Researcher: The target is bacterial phosphoribosyl-ATP pyrophosphatase: MDRKTFEELFAELQQKATGDPATSRTAELVGKGVHAIGKKVVEEAAEVWMAAEYEGADATAEEISQLLYHLQVMMIARGISLDDVYSHL

The starting nanobody, numbered sequentially along its chain, is: DVQLVESGGGLVQAGGSLRLSCAASGFTSSALADYWGRQAPGKGREWVSGIHVVFGTTAYAKSVKGRFTISRDNAKNTLYLQMNNLKPEDTALYYCARLEITPYGLAYWGQGTQVTVSS

In silico complex, binder last:
Amino acid sequence: MDRKTFEELFAELQQKATGDPATSRTAELVGKGVHAIGKKVVEEAAEVWMAAEYEGADATAEEISQLLYHLQVMMIARGISLDDVYSHL
Amino acid sequence: DVQLVESGGGLVQAGGSLRLSCAASGFTSSALADYWGRQAPGKGREWVSGIHVVFGTTAYAKSVKGRFTISRDNAKNTLYLQMNNLKPEDTALYYCARLEITPYGLAYWGQGTQVTVSS
Repeated sequence: MDRKTFEELFAELQQKATGDPATSRTAELVGKGVHAIGKKVVEEAAEVWMAAEYEGADATAEEISQLLYHLQVMMIARGISLDDVYSHL
Repeated sequence: DVQLVESGGGLVQAGGSLRLSCAASGFTSSALADYWGRQAPGKGREWVSGIHVVFGTTAYAKSVKGRFTISRDNAKNTLYLQMNNLKPEDTALYYCARLEITPYGLAYWGQGTQVTVSS
């Protein structure tokens, strides 16, 4: 099973976001705008918290992966690169 | 006032080339992505190509990949579609669209320019 790094995911999502919104969920979500993406980010952050308190490590990791995905969608929707984010770390 | 104005359409023989332009004016927000679509007579709209303004990534419908090239001139706020090796099935009204960076996802569409490819 191939694993995808955060950097590889971003490159993939940059490409998907440029594609056809009718066939790409990422392109569709980017097209809905910052407000819709922001609600998904908050939802996934809440799921991470609930999984950590009430489920287990595997469920928590899954919700973390969903949060990371939506954070990258937000970056694309605002034209924010990985380097832009890394410069603040 | 917000405008997207396409130009460069026309009649061309199969195998020929055309370059479409889309001039954008009146926008107050930054562009996120631009698209080309087309609509053949009696058919629904078909997405053709897209470009992300900041990252420069491009994508193409399978039917045009390798023949069409999307590009932007950021200084002129103008989108282009270079169409090579045109086929009769490329005959359509070609329109551009712009997605702006906004809270609620606001897309704008042009009126279109006709491309007719004769055999």

Modeller: All structures and binding effects here are computed rather than measured, so they may be mistaken.

Researcher: Would you expect T57V to help this binder engage the target?

Modeller: Yes, it should help, and it becomes the baseline. In the binder's CDR2, Thr57 hydrogen-bonds to target Thr18 and the Gln14 backbone. Valine gives up those bonds and rests against target Gln14 and Gln15, perhaps fitting their side-chain carbons better.

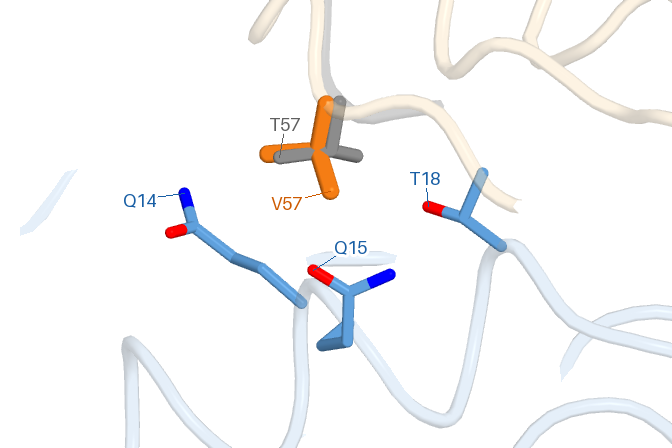
T57V beside target Gln14, Gln15 and Thr18, with the old side chain gray, the new one orange and target residues blue. Throughout, dashed lines are the polar contacts of just the one model drawn; the discussion ignores those that don't recur across predictions.

Researcher: Is S29F+V54T+V57T+I101D harmful or helpful?

Modeller: Very harmful, by prediction, with no reliable pose. The variant undoes Val57 and puts a charge where binder Ile101 lay against target Arg78. Aspartate could pair with arginine in principle, but no benefit shows in this combination.

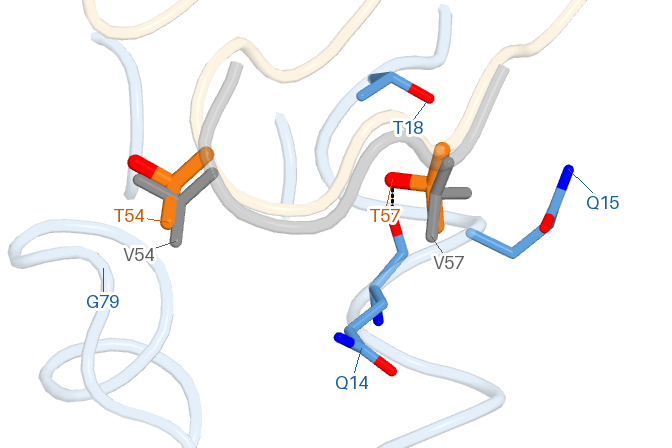
V57T and V54T with target Gln14, Gln15, Thr18 and Gly79.

Researcher: Quick sanity check on T102Y+P103N: gain, loss, or wash?

Modeller: A predicted loss. These CDR3 positions lose their backbone hydrogen bonds to target Val34 and His35. Binder Tyr102 meets target Arg78 instead, while binder Leu99 and Tyr104 lose their packing against target Gly31 and His35. The loop seems to shift away from its backbone partners.

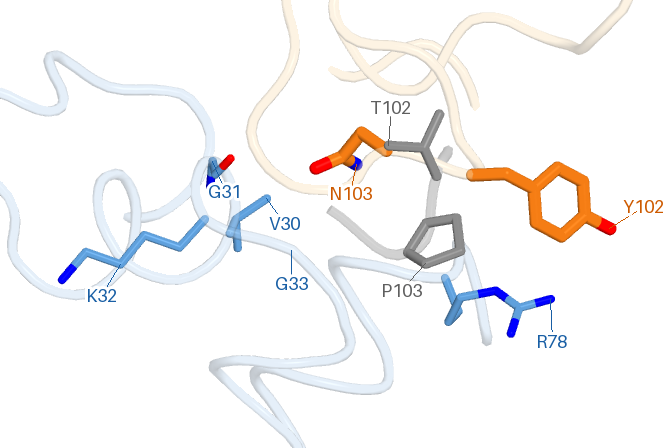
T102Y+P103N near target Val30 to Gly33 and Arg78, with the old binder laid onto the new pose.

Researcher: What's the effect of A33I+D34E+V54T+I101G on binding?

Modeller: Positive, as modelled, and all four join the baseline. Binder Ile33 grazes target Ala17 and Val30, Thr54 keeps valine's contact with target Gly79, and binder position 34 still has no steady partner. Gly101 gives up the contact with target Arg78, and binder Thr102 and Gly105 lose backbone bonds to the target. The contacts don't explain the gain.

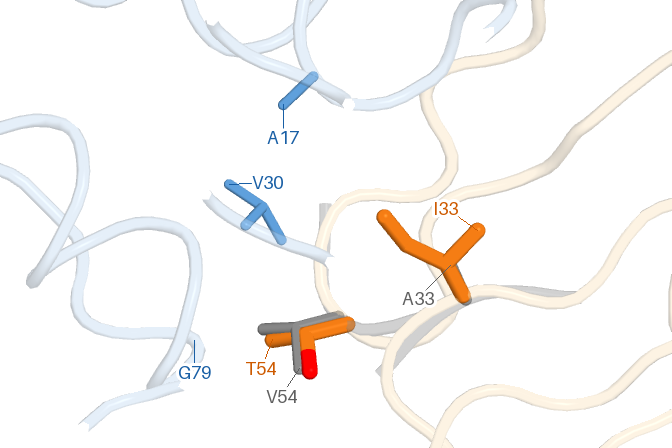
V54T and A33I with target Ala17, Val30 and Gly79.

Researcher: Suppose I33L+T54V+V57T+A107L were present. Would this become a poorer binder?

Modeller: No, it's predicted to be about as good, so the baseline stays. Binder Leu33 reaches target Thr18, Val54 still meets target Gly79, Thr57 recovers its hydrogen bonds, and Leu107 finds no steady partner. Threonine at 57 is thus tolerable in this company.

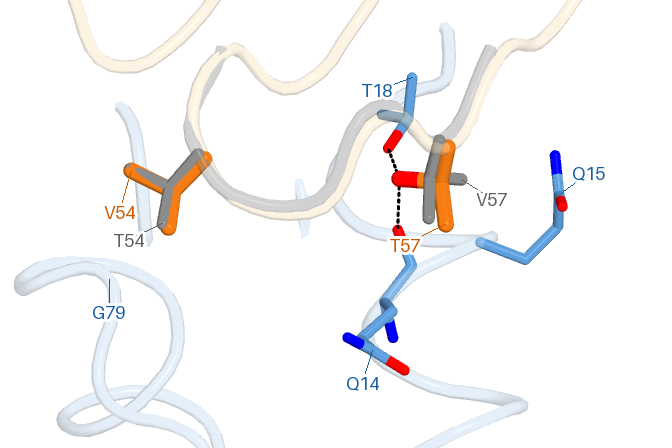
V57T and T54V with target Gln14, Gln15, Thr18 and Gly79.

Researcher: Would you expect I33A+V57T+G101N+A107L to help?

Modeller: No, it should hinder engagement badly, and no dependable pose emerges. V57T and A107L were just tolerated, so suspicion falls on trimming Ile33 or replacing Gly101, whose flexibility may suit the binder's loop. Neither is tested alone.

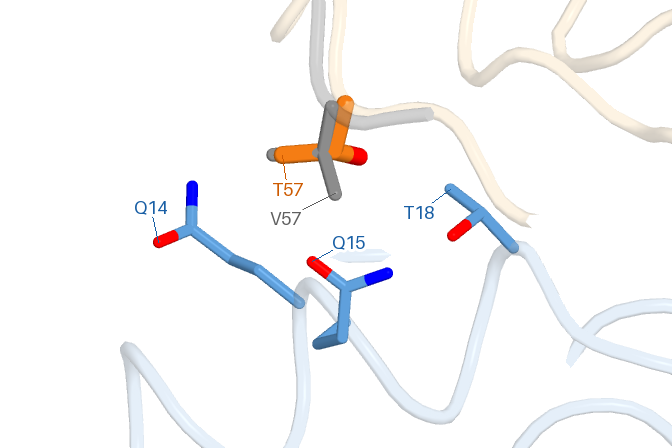
V57T beside target Gln14, Gln15 and Thr18.

Researcher: Is F55N+P103Y+Y104E+G105L harmful or helpful?

Modeller: Severely harmful, the prediction suggests, and the binder can't be placed with confidence. In the baseline, binder Phe55 nestles among target Phe10, Gln14, Ile76, Gly79, Ile80 and Ser81. Small, polar asparagine probably covers that partly hydrophobic patch poorly, but the CDR3 mutations facing target Gly31 to His35 could also be responsible.

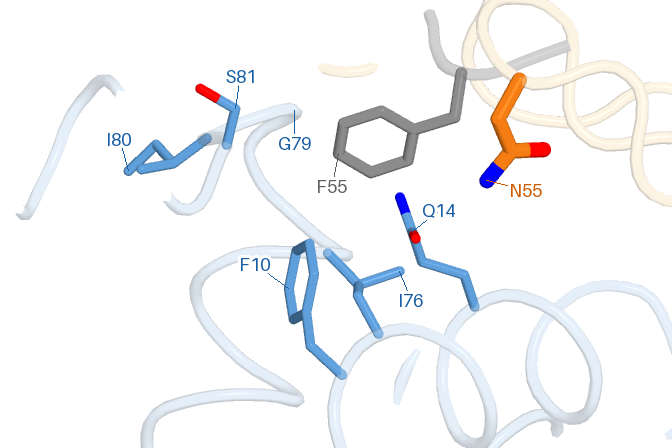
F55N among target Phe10, Gln14, Ile76, Gly79, Ile80 and Ser81.

Researcher: F55Q+V57Y: gain, loss, or wash?

Modeller: A large computed loss, without a trustworthy pose. The binder again loses the Phe55 ring, and tyrosine may be too bulky where Val57 lay against target Gln14 and Gln15. Their effects can't be separated.

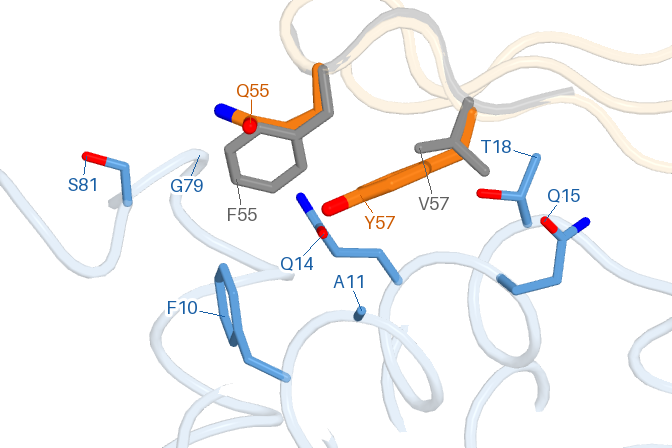
F55Q+V57Y laid onto the earlier pose, near target Phe10, Gln14, Gln15, Thr18 and Gly79.

Researcher: What does T54Y+T58L+A59N+P103Q do to binding?

Modeller: Negative, by prediction. Binder Tyr54 adds contact with target Arg78, Asn59 bonds to the target's Gln15 backbone, and Thr102 regains its bond to target Val34. Binder positions 58 and 103 keep their backbone bonds. The contacts leave the loss unexplained, and show that a busier interface needn't be better.

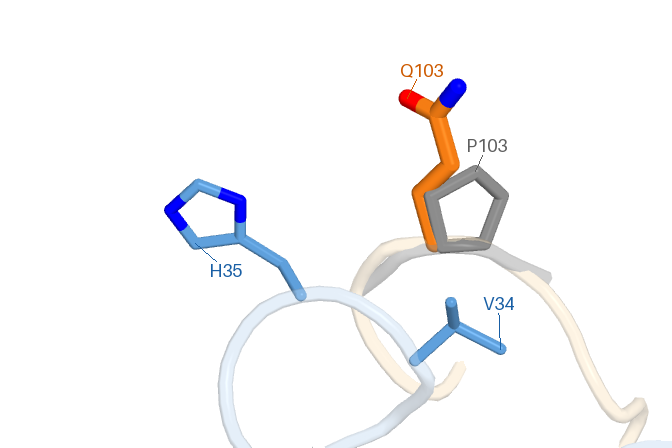
P103Q beside target Val34 and His35.

Researcher: Suppose I33W+V57S+L99I+T102E were present. Would binding be poorer?

Modeller: Yes, it's expected to be far poorer, with no convincing pose. Binder Leu99 normally sits against target Val30 and Gly31, with binder Ile33 also brushing Val30. Tryptophan could crowd that area, and serine offers less packing surface than valine, though any of the four might contribute.

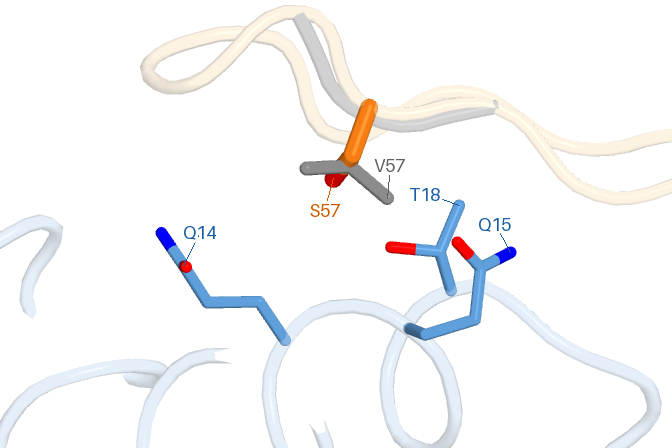
V57S laid onto the earlier pose, beside target Gln14, Gln15 and Thr18.

Researcher: Should G50L+T54S+F55T+G105Y help the binder engage?

Modeller: No, it's predicted to hinder engagement greatly, leaving the pose uncertain. Besides removing Phe55, it enlarges two binder glycines that skim the target, Gly50 at Thr18 and Gly105 along Gly31 to Gly33. Lost packing and crowding are both plausible.

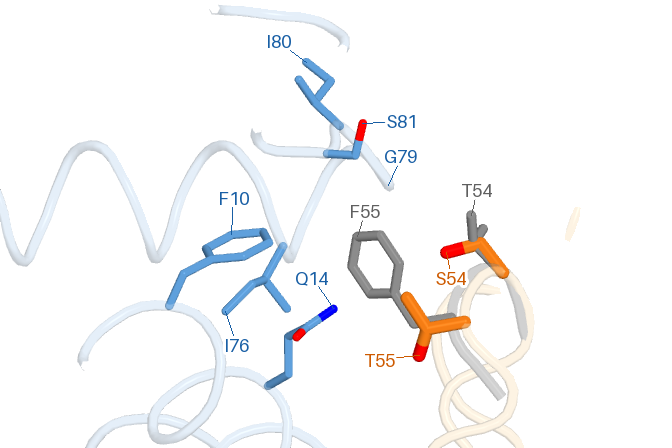
F55T and T54S laid onto the earlier pose, near target Phe10, Gln14, Ile76 and Gly79 to Ser81.

Researcher: Is S29G harmful or helpful?

Modeller: Neither, as modelled, and the baseline keeps serine. Neither residue makes steady contact with the target from this CDR1 position, which probably explains the indifference.

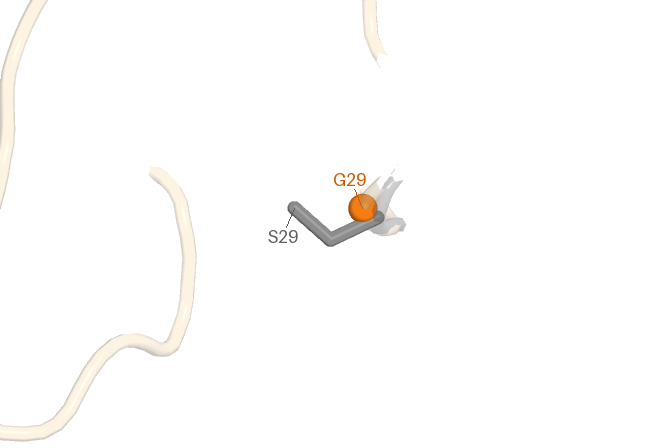
S29G, with no target residue close enough to draw.

Researcher: Quick check on I51N+V57S+L99Q+P103Q: gain, loss, or wash?

Modeller: A large predicted loss. Binder Gln103 retains the backbone bonds, and Asn51 grazes target Thr18 as isoleucine did. But Ser57 now only brushes target Gln14, Gln15 and Thr18, and Gln99 only brushes target Gly31. Replacing hydrophobic side chains with polar ones seems to loosen the packing.

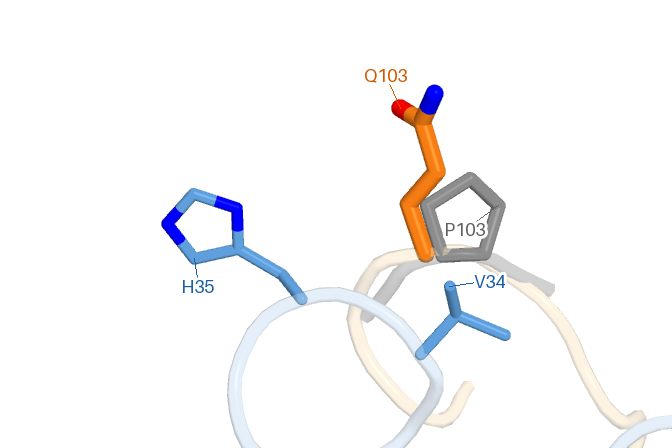
P103Q with target Val34 and His35.

Researcher: What's the effect of S29F+T54V+V57T+L99G?

Modeller: Negative, as computed. Binder Gly99 loses leucine's packing against target Val30 and Gly31, and binder Pro103 and Tyr104 lose their hold on target Val34 and His35. Extra contacts from binder Leu32 and Ile33 don't compensate. Leu99 may brace CDR3, though this variant doesn't isolate it.

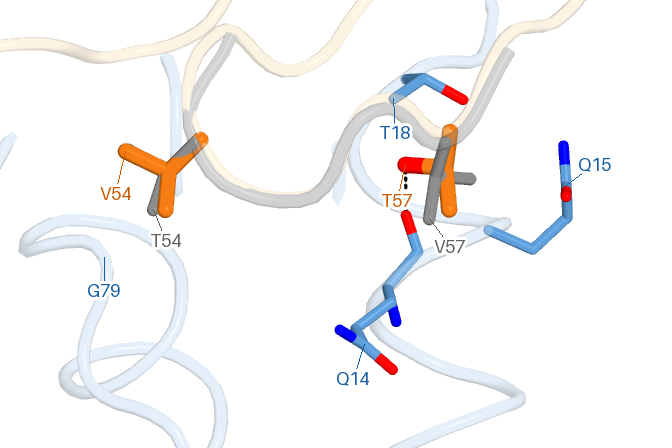
V57T and T54V near target Gln14, Gln15, Thr18 and Gly79.

Researcher: Suppose L32I+P103S were present. Would this become a poorer binder?

Modeller: No, a better one by prediction, and both enter the baseline. In CDR1, Ile32 keeps leucine's contact with target Ala77 and adds Arg78. Ser103 preserves the backbone bonds to target Val34 and His35, while binder Thr102 and Gly105 regain theirs to target Val34 and Lys32. Removing proline's ring may let the loop settle, but either mutation could supply the gain.

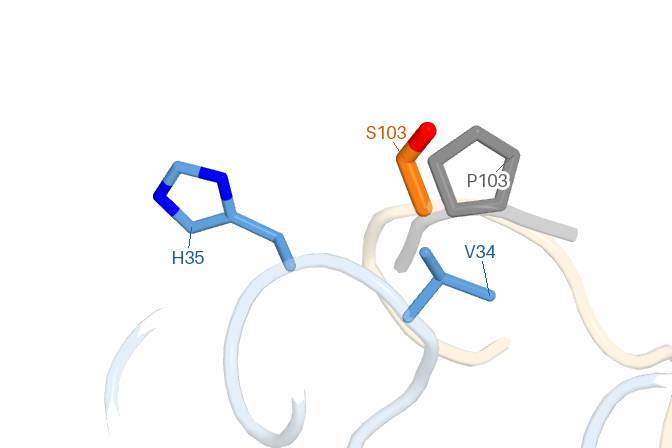
P103S beside target Val34 and His35.

Researcher: Would you expect G50D to help?

Modeller: No, it should hinder engagement severely, and no reliable pose remains. Binder Gly50 lightly touches target Thr18, with target Gly19 and Asp20 nearby. Aspartate probably lacks room there and may also be repelled by Asp20.

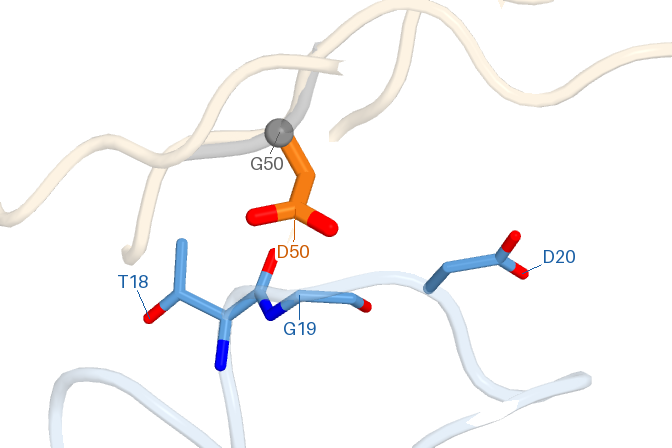
G50D laid onto the earlier pose, near target Thr18, Gly19 and Asp20.

Researcher: Which design comes out best overall?

Modeller: The one carrying L32I+A33I+D34E+V54T+T57V+I101G+P103S. It's predicted to be far better than the start, with moderate confidence in its interface: DVQLVESGGGLVQAGGSLRLSCAASGFTSSAIIEYWGRQAPGKGREWVSGIHVTFGVTAYAKSVKGRFTISRDNAKNTLYLQMNNLKPEDTALYYCARLEGTSYGLAYWGQGTQVTVSS

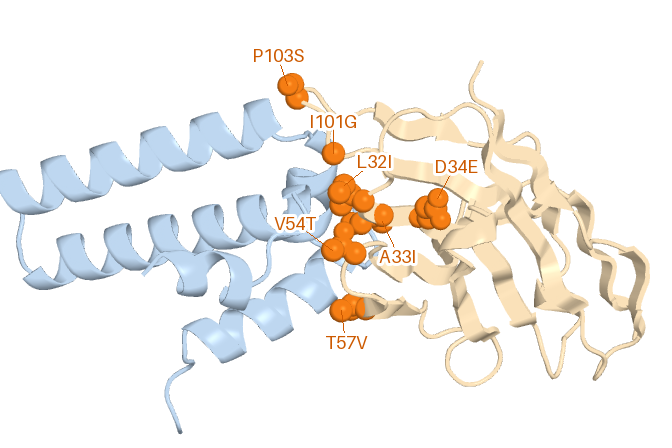
The whole final complex, with the target pale blue, the binder pale orange and side chains that differ from the start as orange spheres.

Researcher: What does this target want from a binder?

Modeller: The predictions favor hydrophobic packing from CDR2, with Phe55 on the patch around target Phe10, Ile76 and Ile80, and compact Val57 against target Gln14 and Gln15. Binder His52 and Thr58 hydrogen-bond to target Ile76 and Gln15, while binder Ala59 and framework Trp47 cover target Thr18 to Asp20. Binder Ile32 and Thr54 lie along target Ala77 to Gly79.

In CDR3, they favor backbone bonds from positions 102, 103 and 105 to target Lys32, Val34 and His35, with Tyr104 against that histidine. The best design has small residues at 101, 103 and 105 and keeps leucine at 99.

They argue against aspartate, and probably any bulk, at binder Gly50. Polar replacements for Phe55, serine at 57 and losing Leu99 also look unfavorable, although those appear only alongside other mutations.